The target is a helix-turn-helix domain containing protein from Actinomycetes.

Target sequence (residues cited without a prefix): MPRWESDAQGRLERAALDLFETQGFEGTAVAQIADAAGLKERSFYRYFPDKREVLFAGNELEAHLVAQVEAADPDVTPIEALLTALGTAEGIFRPREFLRRRGRVIAANPALPSAI

Starting antibody Fv (heavy chain H:, light chain L:, each numbered sequentially): VH: QVQLQQSDAELVKPGASVKISCKASGYDFTAFAIHWAKQKPEQGLEWIGYIRPYYGTAKYNEKFKGKATLTADKSSSTAYMQLNSLTSEDSAVYFCKRVLPDHWGQGTTLTVSS VL: DIQMTQSPASLSVSVGETVTITCRASENIYSTLAWYQQKQGKSPQLLVYAADKLADGVPSRFSGSGSGTQYSLKINSLQSEDFGSYYCQHSYTIPFTFGGGTRLEIK

Predicted complex (target, then binder):
């Protein structure tokens, strides 16, 4: 199960935010983000259609829980399946401080929408 | 209403050190990097490095490692650049700059003279 | 280090003329290029970012273009307040080097 902290999407999101905070949103290239995440530029586009969408990622928890419950061994109870899914969801959550940093970047760039 | 107010001009002797300040106002000082640049008279601009005030971490142009040290004081919203072992080659105007959006301090003139 | 070669170094022109200043990067900088204007005795001011996007408040007679290693700043119908120095700077990899500058003087 991919974890946000270690998976490619999480690395791209963190690399992008670091670059935006040091050199600005508009001053950062997708190639630069990919390189900082240890990926090729082409790999970025498997996760995001453009640089902007990196700042708005984050509906993974519900999809994760549904997928885990649906894939559960028929021999387990629905409660056991849900508890297992919650146990594996820990790495999907973005830290609150990361979300606050994203918010500050969005607010400082008038070309970006101010709400999700 | 973003403002970066730099410290006054300095006249110093070779071999001394100087600490130039850059006081930020009108935004969350900790959110974005502060960059520093050097401009010698009748010459272009050189990028020195940046500091990320929240983390206290800096990155440098290799040319300035050992010459410049970048720090930040979050409680006073002030970034600092210390220049060591001054020579006449360090005489220049020094600027601080914020990203997002781009805003420059007014510059600090350093004169190193015997 | 990525080198930025800016030309011309100086240019003497009349009000109303069109001027083009160029920057060449020694490597692809993926349009991470800014243009600054600096008046005598003042700090630089951002004109263009991301190679072709105008900063707020900059007159539309300024435009940026280019990609890869070749970039240009164009000033149409030059005004008296446009005289001064111009610099490009990339932000792809540290050090974020500047071009050598272009001094634009009234003829």
């Amino acid at each position: 199960m991919p974890r946000w902290e270690s998976d490619a999407q999480g690395r791209l999101e963190r690399a992008a935010l670091d670059l935006f905070e040091t050199q600005g949103f508009e001053g950062t290239a997708v190639a630069q983000i990919a390189d900082a995440a240890g990926l090729k530029e082409r790999s970025f586009y498997r996760y995001f259609p453009d640089k902007r969408e990196v700042l708005f990622a984050g509906n993974e928890l519900e999809a994760h829980l549904v997928a885990q419950v649906e894939a559960a061994d028929p021999d387990v109870t629905p409660i056991e399946a849900l508890l297992t899914a919650l146990g594996t969801a820990e790495g999907i959550f973005r830290p609150r401080e990361f979300l606050r940093r994203r918010g500050r970047v969005i607010a400082a760039n008038p070309a970006l929408p101010s709400a999700i | 209403q973003v403002q970066l107010q730099q410290s006054d001009a300095e006249l110093v002797k070779p071999g001394a050190s100087v600490k130039i300040s850059c006081k930020a106002s009108g935004y969350d000082f900790t959110a974005f990097a502060i960059h520093w640049a050097k401009q010698k008279p009748e010459q272009g601009l050189e990028w020195i490095g940046y500091i990320r005030p929240y983390y206290g971490t800096a990155k440098y142009n290799e040319k300035f490692k050992g010459k410049a040290t970048l720090t930040a004081d979050k409680s006073s919203s002030t970034a600092y650049m210390q220049l060591n072992s001054l020579t006449s080659e360090d005489s220049a105007v020094y600027f601080c700059k914020r990203v997002l959006p781009d805003h420059w301090g007014q510059g600090t003139t350093l004169t190193v003279s015997s | 280090d990525i080198q930025m070669t800016q030309s011309p170094a100086s240019l003497s022109v009349s009000v109303g003329e069109t001027v083009t200043i160029t920057c060449r990067a020694s490597e692809n900088i993926y349009s991470t290029l800014a243009w600054y204007q600096q008046k005598q005795g003042k700090s630089p001011q951002l004109l263009v970012y991301a190679a072709d996007k105008l900063a707020d408040g900059v007159p539309s007679r300024f435009s940026g273009s280019g990609s890869g290693t070749q970039y240009s700043l164009k000033i149409n119908s030059l005004q008296s307040e446009d005289f001064g120095s111009y610099y490009c700077q990339h932000s792809y990899t540290i050090p974020f080097t500047f071009g050598g500058g272009t001094r634009l003087e009234i003829k």

All structures and binding changes here are computed predictions, not experimental observations.

If you tried H:Tyr55 to Val with L:Ser91 to Arg, what would you anticipate for binding?

Prediction: A decline. In CDR-H2, valine cannot make the tyrosine's hydrogen bond to Arg101. In CDR-L3, arginine keeps the backbone bonds to Gln23 and Gln32 but loses serine's bond to the Gly27 backbone. Either loss could matter. The starting design remains the parent sequence, which changes only when a mutant beats it.

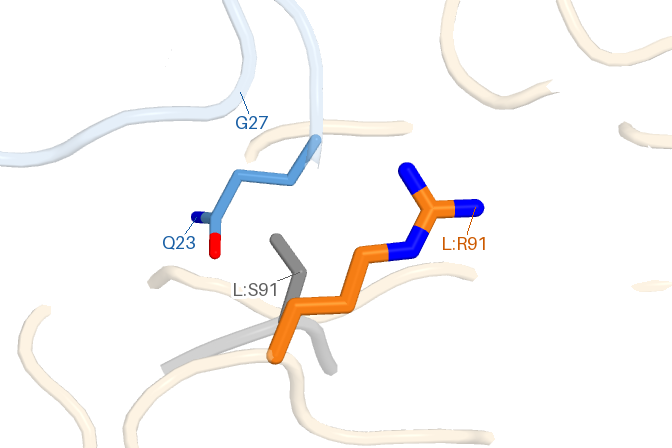
L:Ser91 to Arg near Gln23 and Gly27, with the old side chain gray, the new one orange and target residues blue. In every panel, a dashed line is a polar contact in that particular model; a bond that most other predictions lack is treated as absent in the text.

Would H:Leu100 to Ala with L:Lys53 to Arg make the binder better?

Prediction: Probably not; it looks unchanged. Alanine gives up most of leucine's CDR-H3 packing against Gly24 and Ala108, while the CDR-L2 arginine turns a contact with Glu26 into a salt bridge. The effects may cancel, or both may be small.

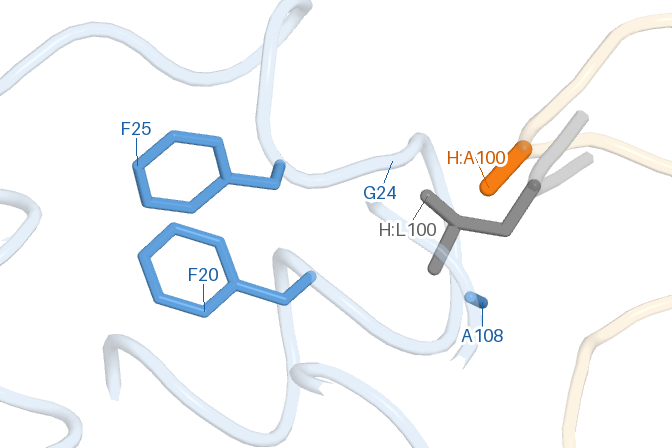
H:Leu100 to Ala near Gly24 and Ala108.

How would H:Arg52 to Val change the interaction with the target?

Prediction: It would weaken it greatly, leaving no reliable bound structure. This CDR-H2 arginine lies against Thr22 and forms salt bridges with Asp18 and Glu21. Short, neutral valine cannot pair with those acids, which probably matters more than relieving any repulsion from nearby Arg101.

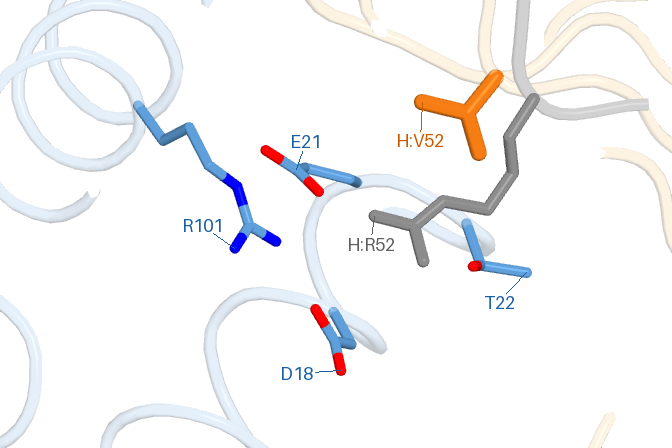
H:Arg52 to Val near Asp18, Glu21, Thr22 and Arg101.

Is the mutant combining H:Ala31 to Leu, H:Arg52 to Ser and L:Tyr49 to Trp a gain, a loss or neutral for binding?

Prediction: A large loss, with no trustworthy placement on the target. Bulkier residues replace the CDR-H1 alanine against Arg104 and the framework tyrosine against Glu26. Their effects are unresolved, since losing the H:Arg52 salt bridges again could suffice.

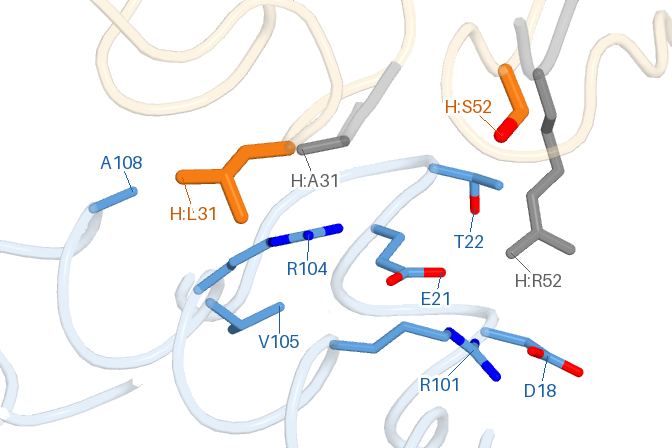
H:Arg52 to Ser and H:Ala31 to Leu near Asp18, Glu21 and Arg104.

What would you expect for binding from H:Tyr50 to Arg?

Prediction: A decline. Both side chains reach Thr22 from CDR-H2, but the mutant loses the H:Tyr55 bond to Arg101 and L:Ser91 packing on Gln23. A flexible, charged residue may support its neighbors less well than the aromatic ring.

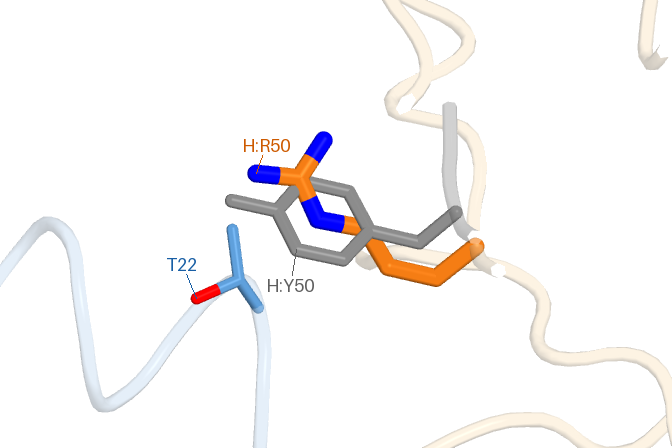
H:Tyr50 to Arg beside Thr22.

Would H:Leu100 to Ser improve the binder?

Prediction: Probably, yes. Leucine's packing on Gly24 and Ala108 gives way to glancing contacts with those residues, Phe25 and Asn109, which do not themselves explain the gain. A small hydroxyl-bearing side chain may suit the exposed backbone of these target loops. This mutant becomes the parent sequence.

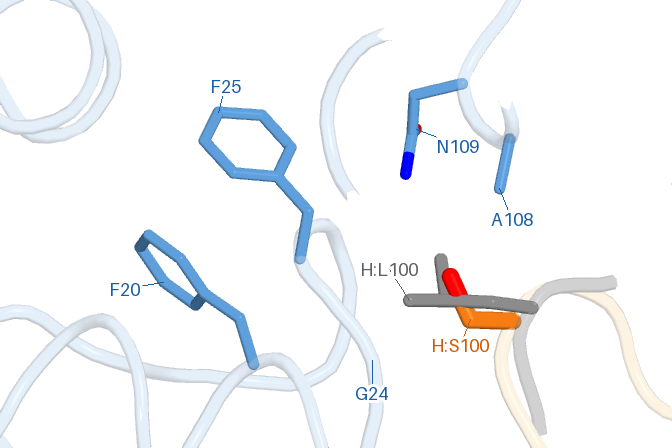
H:Leu100 to Ser near Gly24, Phe25, Ala108 and Asn109.

How would H:Phe32 to Leu with L:Tyr30 to Arg affect the interaction?

Prediction: It would strengthen it. In CDR-H1, leucine keeps phenylalanine's contact with Ala108 but drops Glu21 and Val105. In CDR-L1, arginine still rests on Ala31 and adds a salt bridge to Asp35. New hydrogen bonds also join H:Arg98 to the Ala108 backbone, and H:Ser100 to Glu26 and the Phe25 backbone, perhaps because CDR-H3 settles closer. Both mutations enter the parent sequence and share the credit.

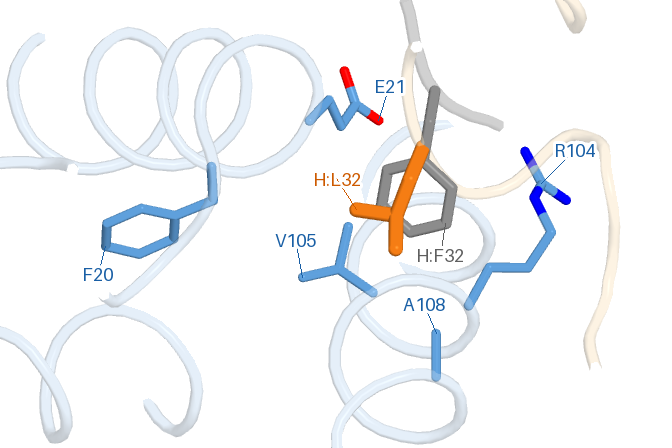
H:Phe32 to Leu near Glu21, Val105 and Ala108.

Is H:Leu32 to His with H:Tyr54 to Gln a gain, a loss or neutral?

Prediction: A large loss. Histidine leaves Ala108 and only grazes Glu21. In CDR-H2, glutamine loses tyrosine's bond to Glu97 and its packing on Arg104. H:Arg98 and H:Ser100 also release the target backbone. Polar replacements may fit poorly where nonpolar surface did the packing.

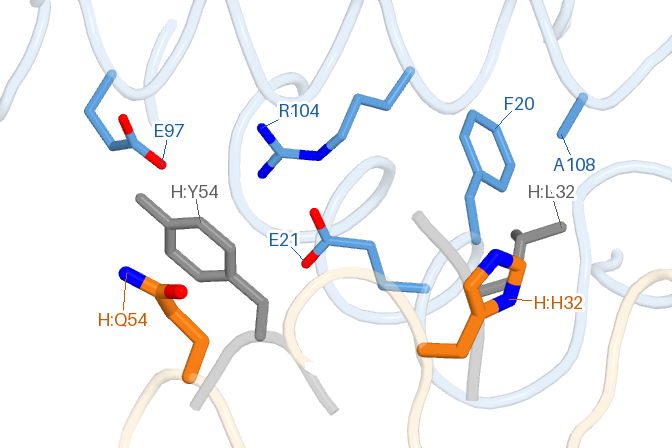
H:Leu32 to His and H:Tyr54 to Gln near Glu21, Glu97, Arg104 and Ala108.

If you tried H:Arg98 to Val, H:Val99 to Leu and L:Tyr49 to Arg, what would you anticipate?

Prediction: A steep decline. Valine cannot donate arginine's bond to Ala108, and leucine keeps Gln23 but loses Gly24. H:Ser100 also lets go of Phe25 and Glu26. L:Arg49 gains a salt bridge to Glu26, apparently too little to offset the disturbed CDR-H3.

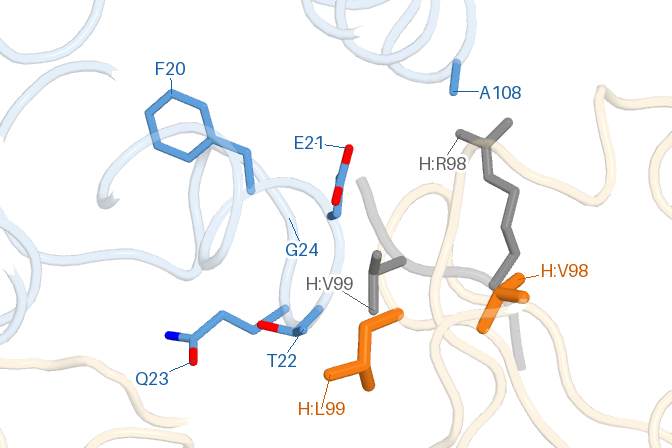
H:Val99 to Leu and H:Arg98 to Val near Gln23, Gly24 and Ala108.

Would H:Ala33 to Gly with L:Tyr49 to Arg make the binder better?

Prediction: Probably not; it looks far worse. Glycine keeps the CDR-H1 backbone bond to Glu21 but lacks the methyl that touches Thr22. L:Arg49 again pairs with Glu26 while H:Ser100 loses its bond there, suggesting competition for that acid. The H:Arg98 bond also disappears.

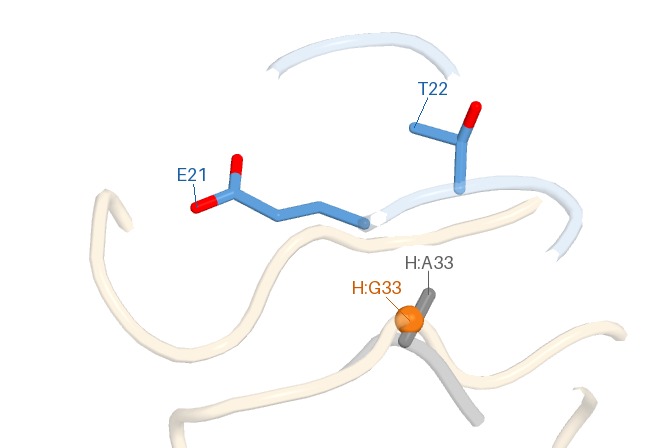
H:Ala33 to Gly beside Glu21 and Thr22.

How would H:Leu32 to His with H:His35 to Ser change the interaction?

Prediction: It would weaken it severely, and no dependable complex emerges. The leucine against Ala108 again becomes polar, and serine is probably too short to reproduce the CDR-H1 histidine's bond to the Thr22 backbone. Neither mutation can be blamed alone.

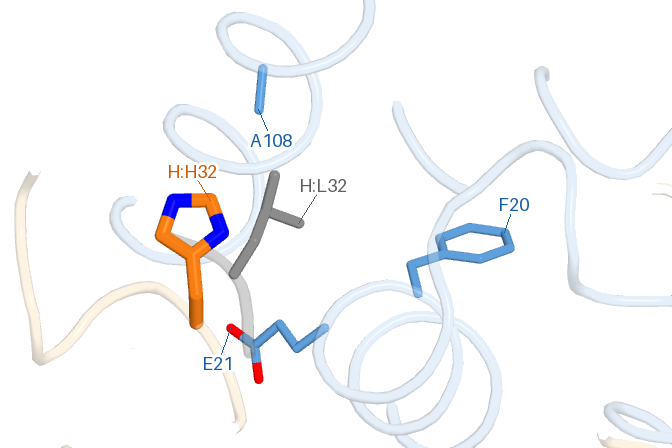
H:Leu32 to His near Glu21 and Ala108.

Would you label L:Thr32 to Asn with L:Phe96 to Tyr a gain, a loss or neutral?

Prediction: A large loss. In CDR-L1, asparagine keeps Gln32 and trades packing on Ala29 for a bond to its backbone. In CDR-L3, tyrosine bonds to Gln23, which phenylalanine only brushes, while H:Ser100 loses its bond to Asn109. These contacts hardly explain so large a drop, though burying polar groups can cost more than their bonds repay.

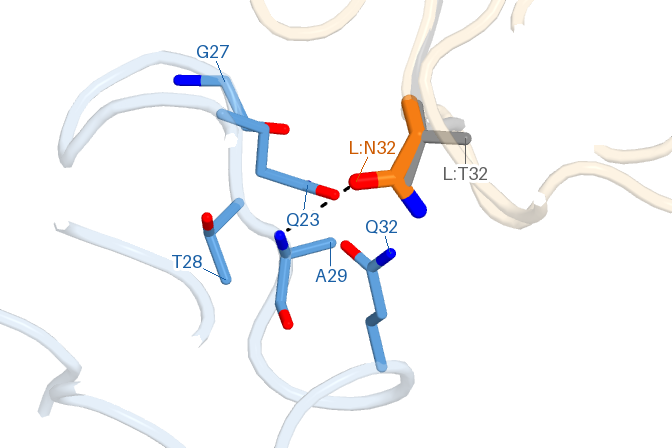
L:Thr32 to Asn near Ala29 and Gln32.

What would you expect from H:Tyr54 to Pro, H:Val99 to Ile and L:Tyr49 to Arg together?

Prediction: A decline. Proline abandons Glu97 and Arg104, and isoleucine shifts from Gln23 and Gly24 to Thr22. The Glu26 salt bridge returns, but H:Arg98 and H:Ser100 lose their bonds to the target backbone. Extra bulk at H:99 may displace CDR-H3.

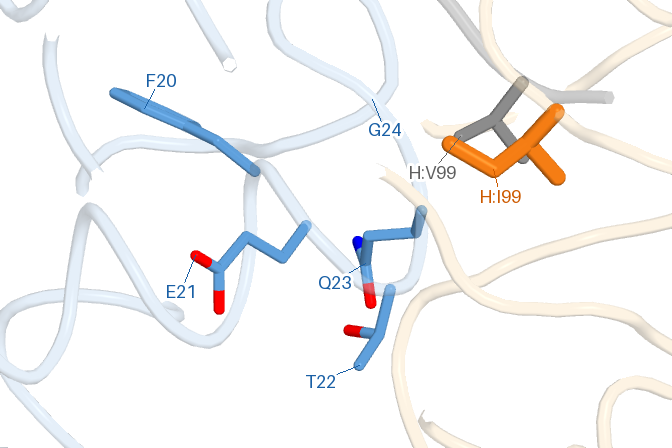
H:Val99 to Ile near Thr22, Gln23 and Gly24.

Would L:Tyr92 to Leu improve the binder?

Prediction: Probably not; it looks worse. Leucine preserves this CDR-L3 position's backbone bond and packing with Gln32, but has no hydroxyl for Asp35. L:Thr32 also loses Ala29, so tyrosine may both supply a polar contact and steady its neighbor.

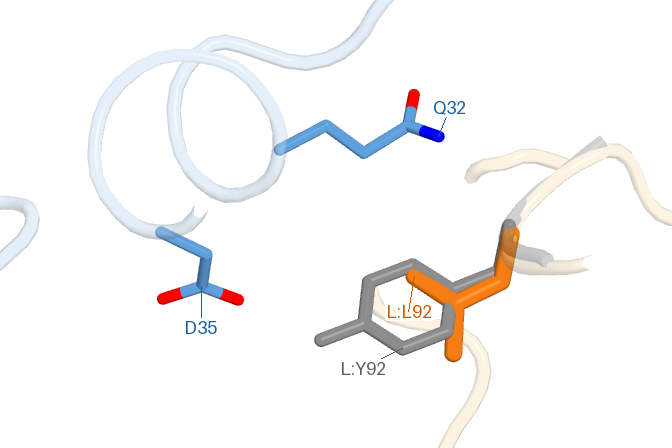
L:Tyr92 to Leu beside Gln32 and Asp35.

How would H:Asp28 to Tyr with H:Arg98 to Ile affect the interaction?

Prediction: It would weaken it greatly. The CDR-H1 aspartate only skims Arg104, and tyrosine instead meets Ala107. Isoleucine loses the Ala108 bond, and H:Ser100 releases Phe25 and Glu26. The same happens with valine at H:98, suggesting that arginine helps organize the loop.

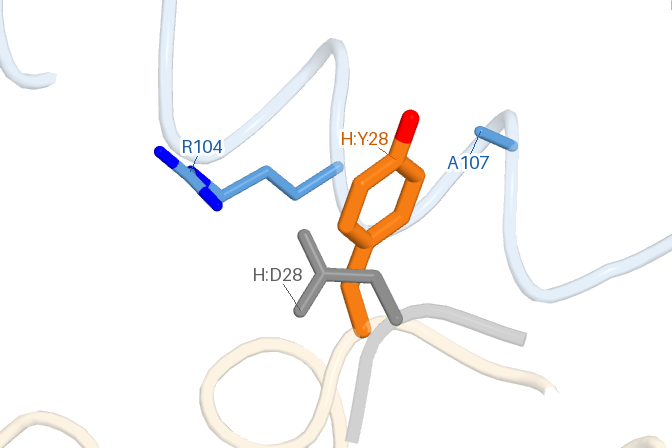
H:Asp28 to Tyr near Arg104 and Ala107.

Is H:Ser100 to Tyr with L:Arg30 to Met a gain, a loss or neutral?

Prediction: A large loss. Tyrosine lies against Glu26 but forfeits serine's bonds to Phe25, Glu26 and Asn109, and the H:Arg98 bond goes too, possibly through crowding. Uncharged methionine keeps Ala31 but cannot form the Asp35 salt bridge.

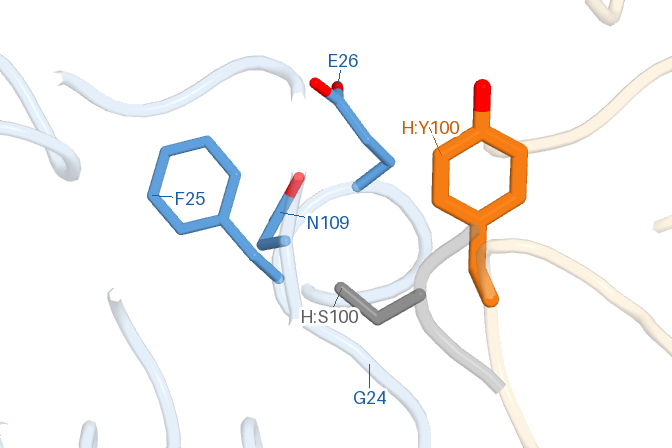
H:Ser100 to Tyr near Phe25, Glu26 and Asn109.

If you tried H:Tyr54 to Leu, L:Lys53 to Asn and L:Thr93 to Ser, what would you anticipate?

Prediction: An improvement. Leucine exchanges Glu97 and Arg104 for packing on Arg101, perhaps suiting that arginine's nonpolar stem better than glutamine or proline would. H:Leu32 loses Ala108. Neither light-chain position contacts the target steadily before or after, so the source of the gain is uncertain. All three mutations are carried forward.

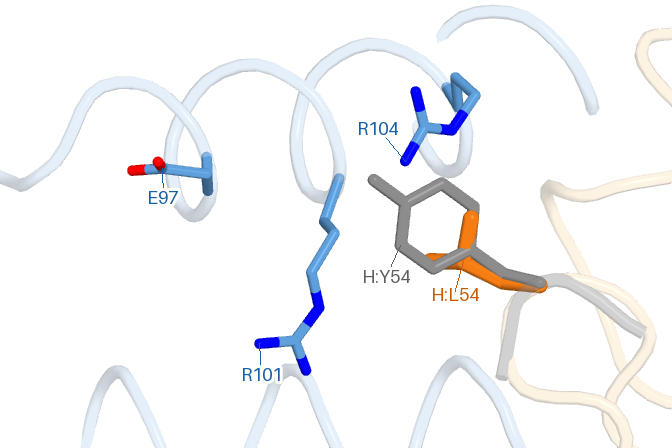
H:Tyr54 to Leu near Glu97, Arg101 and Arg104.

The best design overall, predicted to bind far better than the start, carries H:Phe32 to Leu, H:Tyr54 to Leu, H:Leu100 to Ser, L:Tyr30 to Arg, L:Lys53 to Asn and L:Thr93 to Ser.

Its sequence: VH: QVQLQQSDAELVKPGASVKISCKASGYDFTALAIHWAKQKPEQGLEWIGYIRPLYGTAKYNEKFKGKATLTADKSSSTAYMQLNSLTSEDSAVYFCKRVSPDHWGQGTTLTVSS VL: DIQMTQSPASLSVSVGETVTITCRASENIRSTLAWYQQKQGKSPQLLVYAADNLADGVPSRFSGSGSGTQYSLKINSLQSEDFGSYYCQHSYSIPFTFGGGTRLEIK

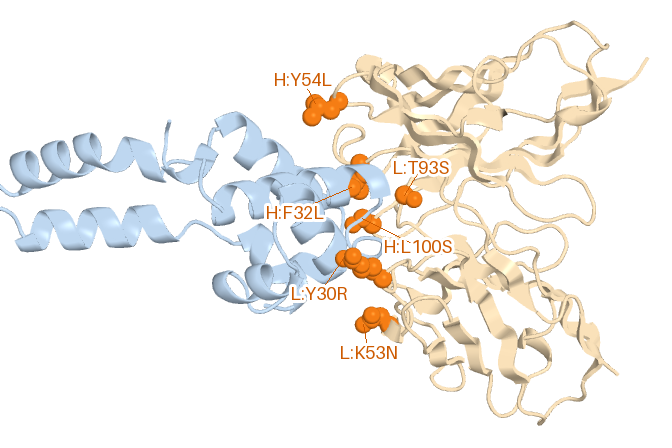
The final complex, with the target pale blue, the binder pale orange and side chains that differ from the start as orange spheres.

For this target, the predictions favor a positive charge at H:52 facing Asp18 and Glu21, with H:Ala33, H:His35 and aromatic H:Tyr50 gathered around Thr22. In CDR-H3 they favor arginine at H:98 to reach the Ala108 backbone, compact valine at H:99, and small, polar serine at H:100 to bond with Phe25, Glu26 and Asn109. Leucine appears to suit H:32 and H:54, with H:Tyr55 bonding to Arg101.

On the light chain, they favor keeping L:Ser91 and L:Tyr92, whose backbones hold Gln32. L:Arg30 also belongs to the best design, although its Asp35 salt bridge is absent from the final model.

The predictions argue against removing H:Arg52 or replacing H:Tyr50 with arginine. With less certainty, because these changes come in combinations, they disfavor bulk at H:99 or H:100, hydrophobic residues at H:98, histidine at H:32 and arginine at L:49. A new salt bridge or hydrogen bond is not expected to help binding if it comes at the cost of the CDR-H3 network.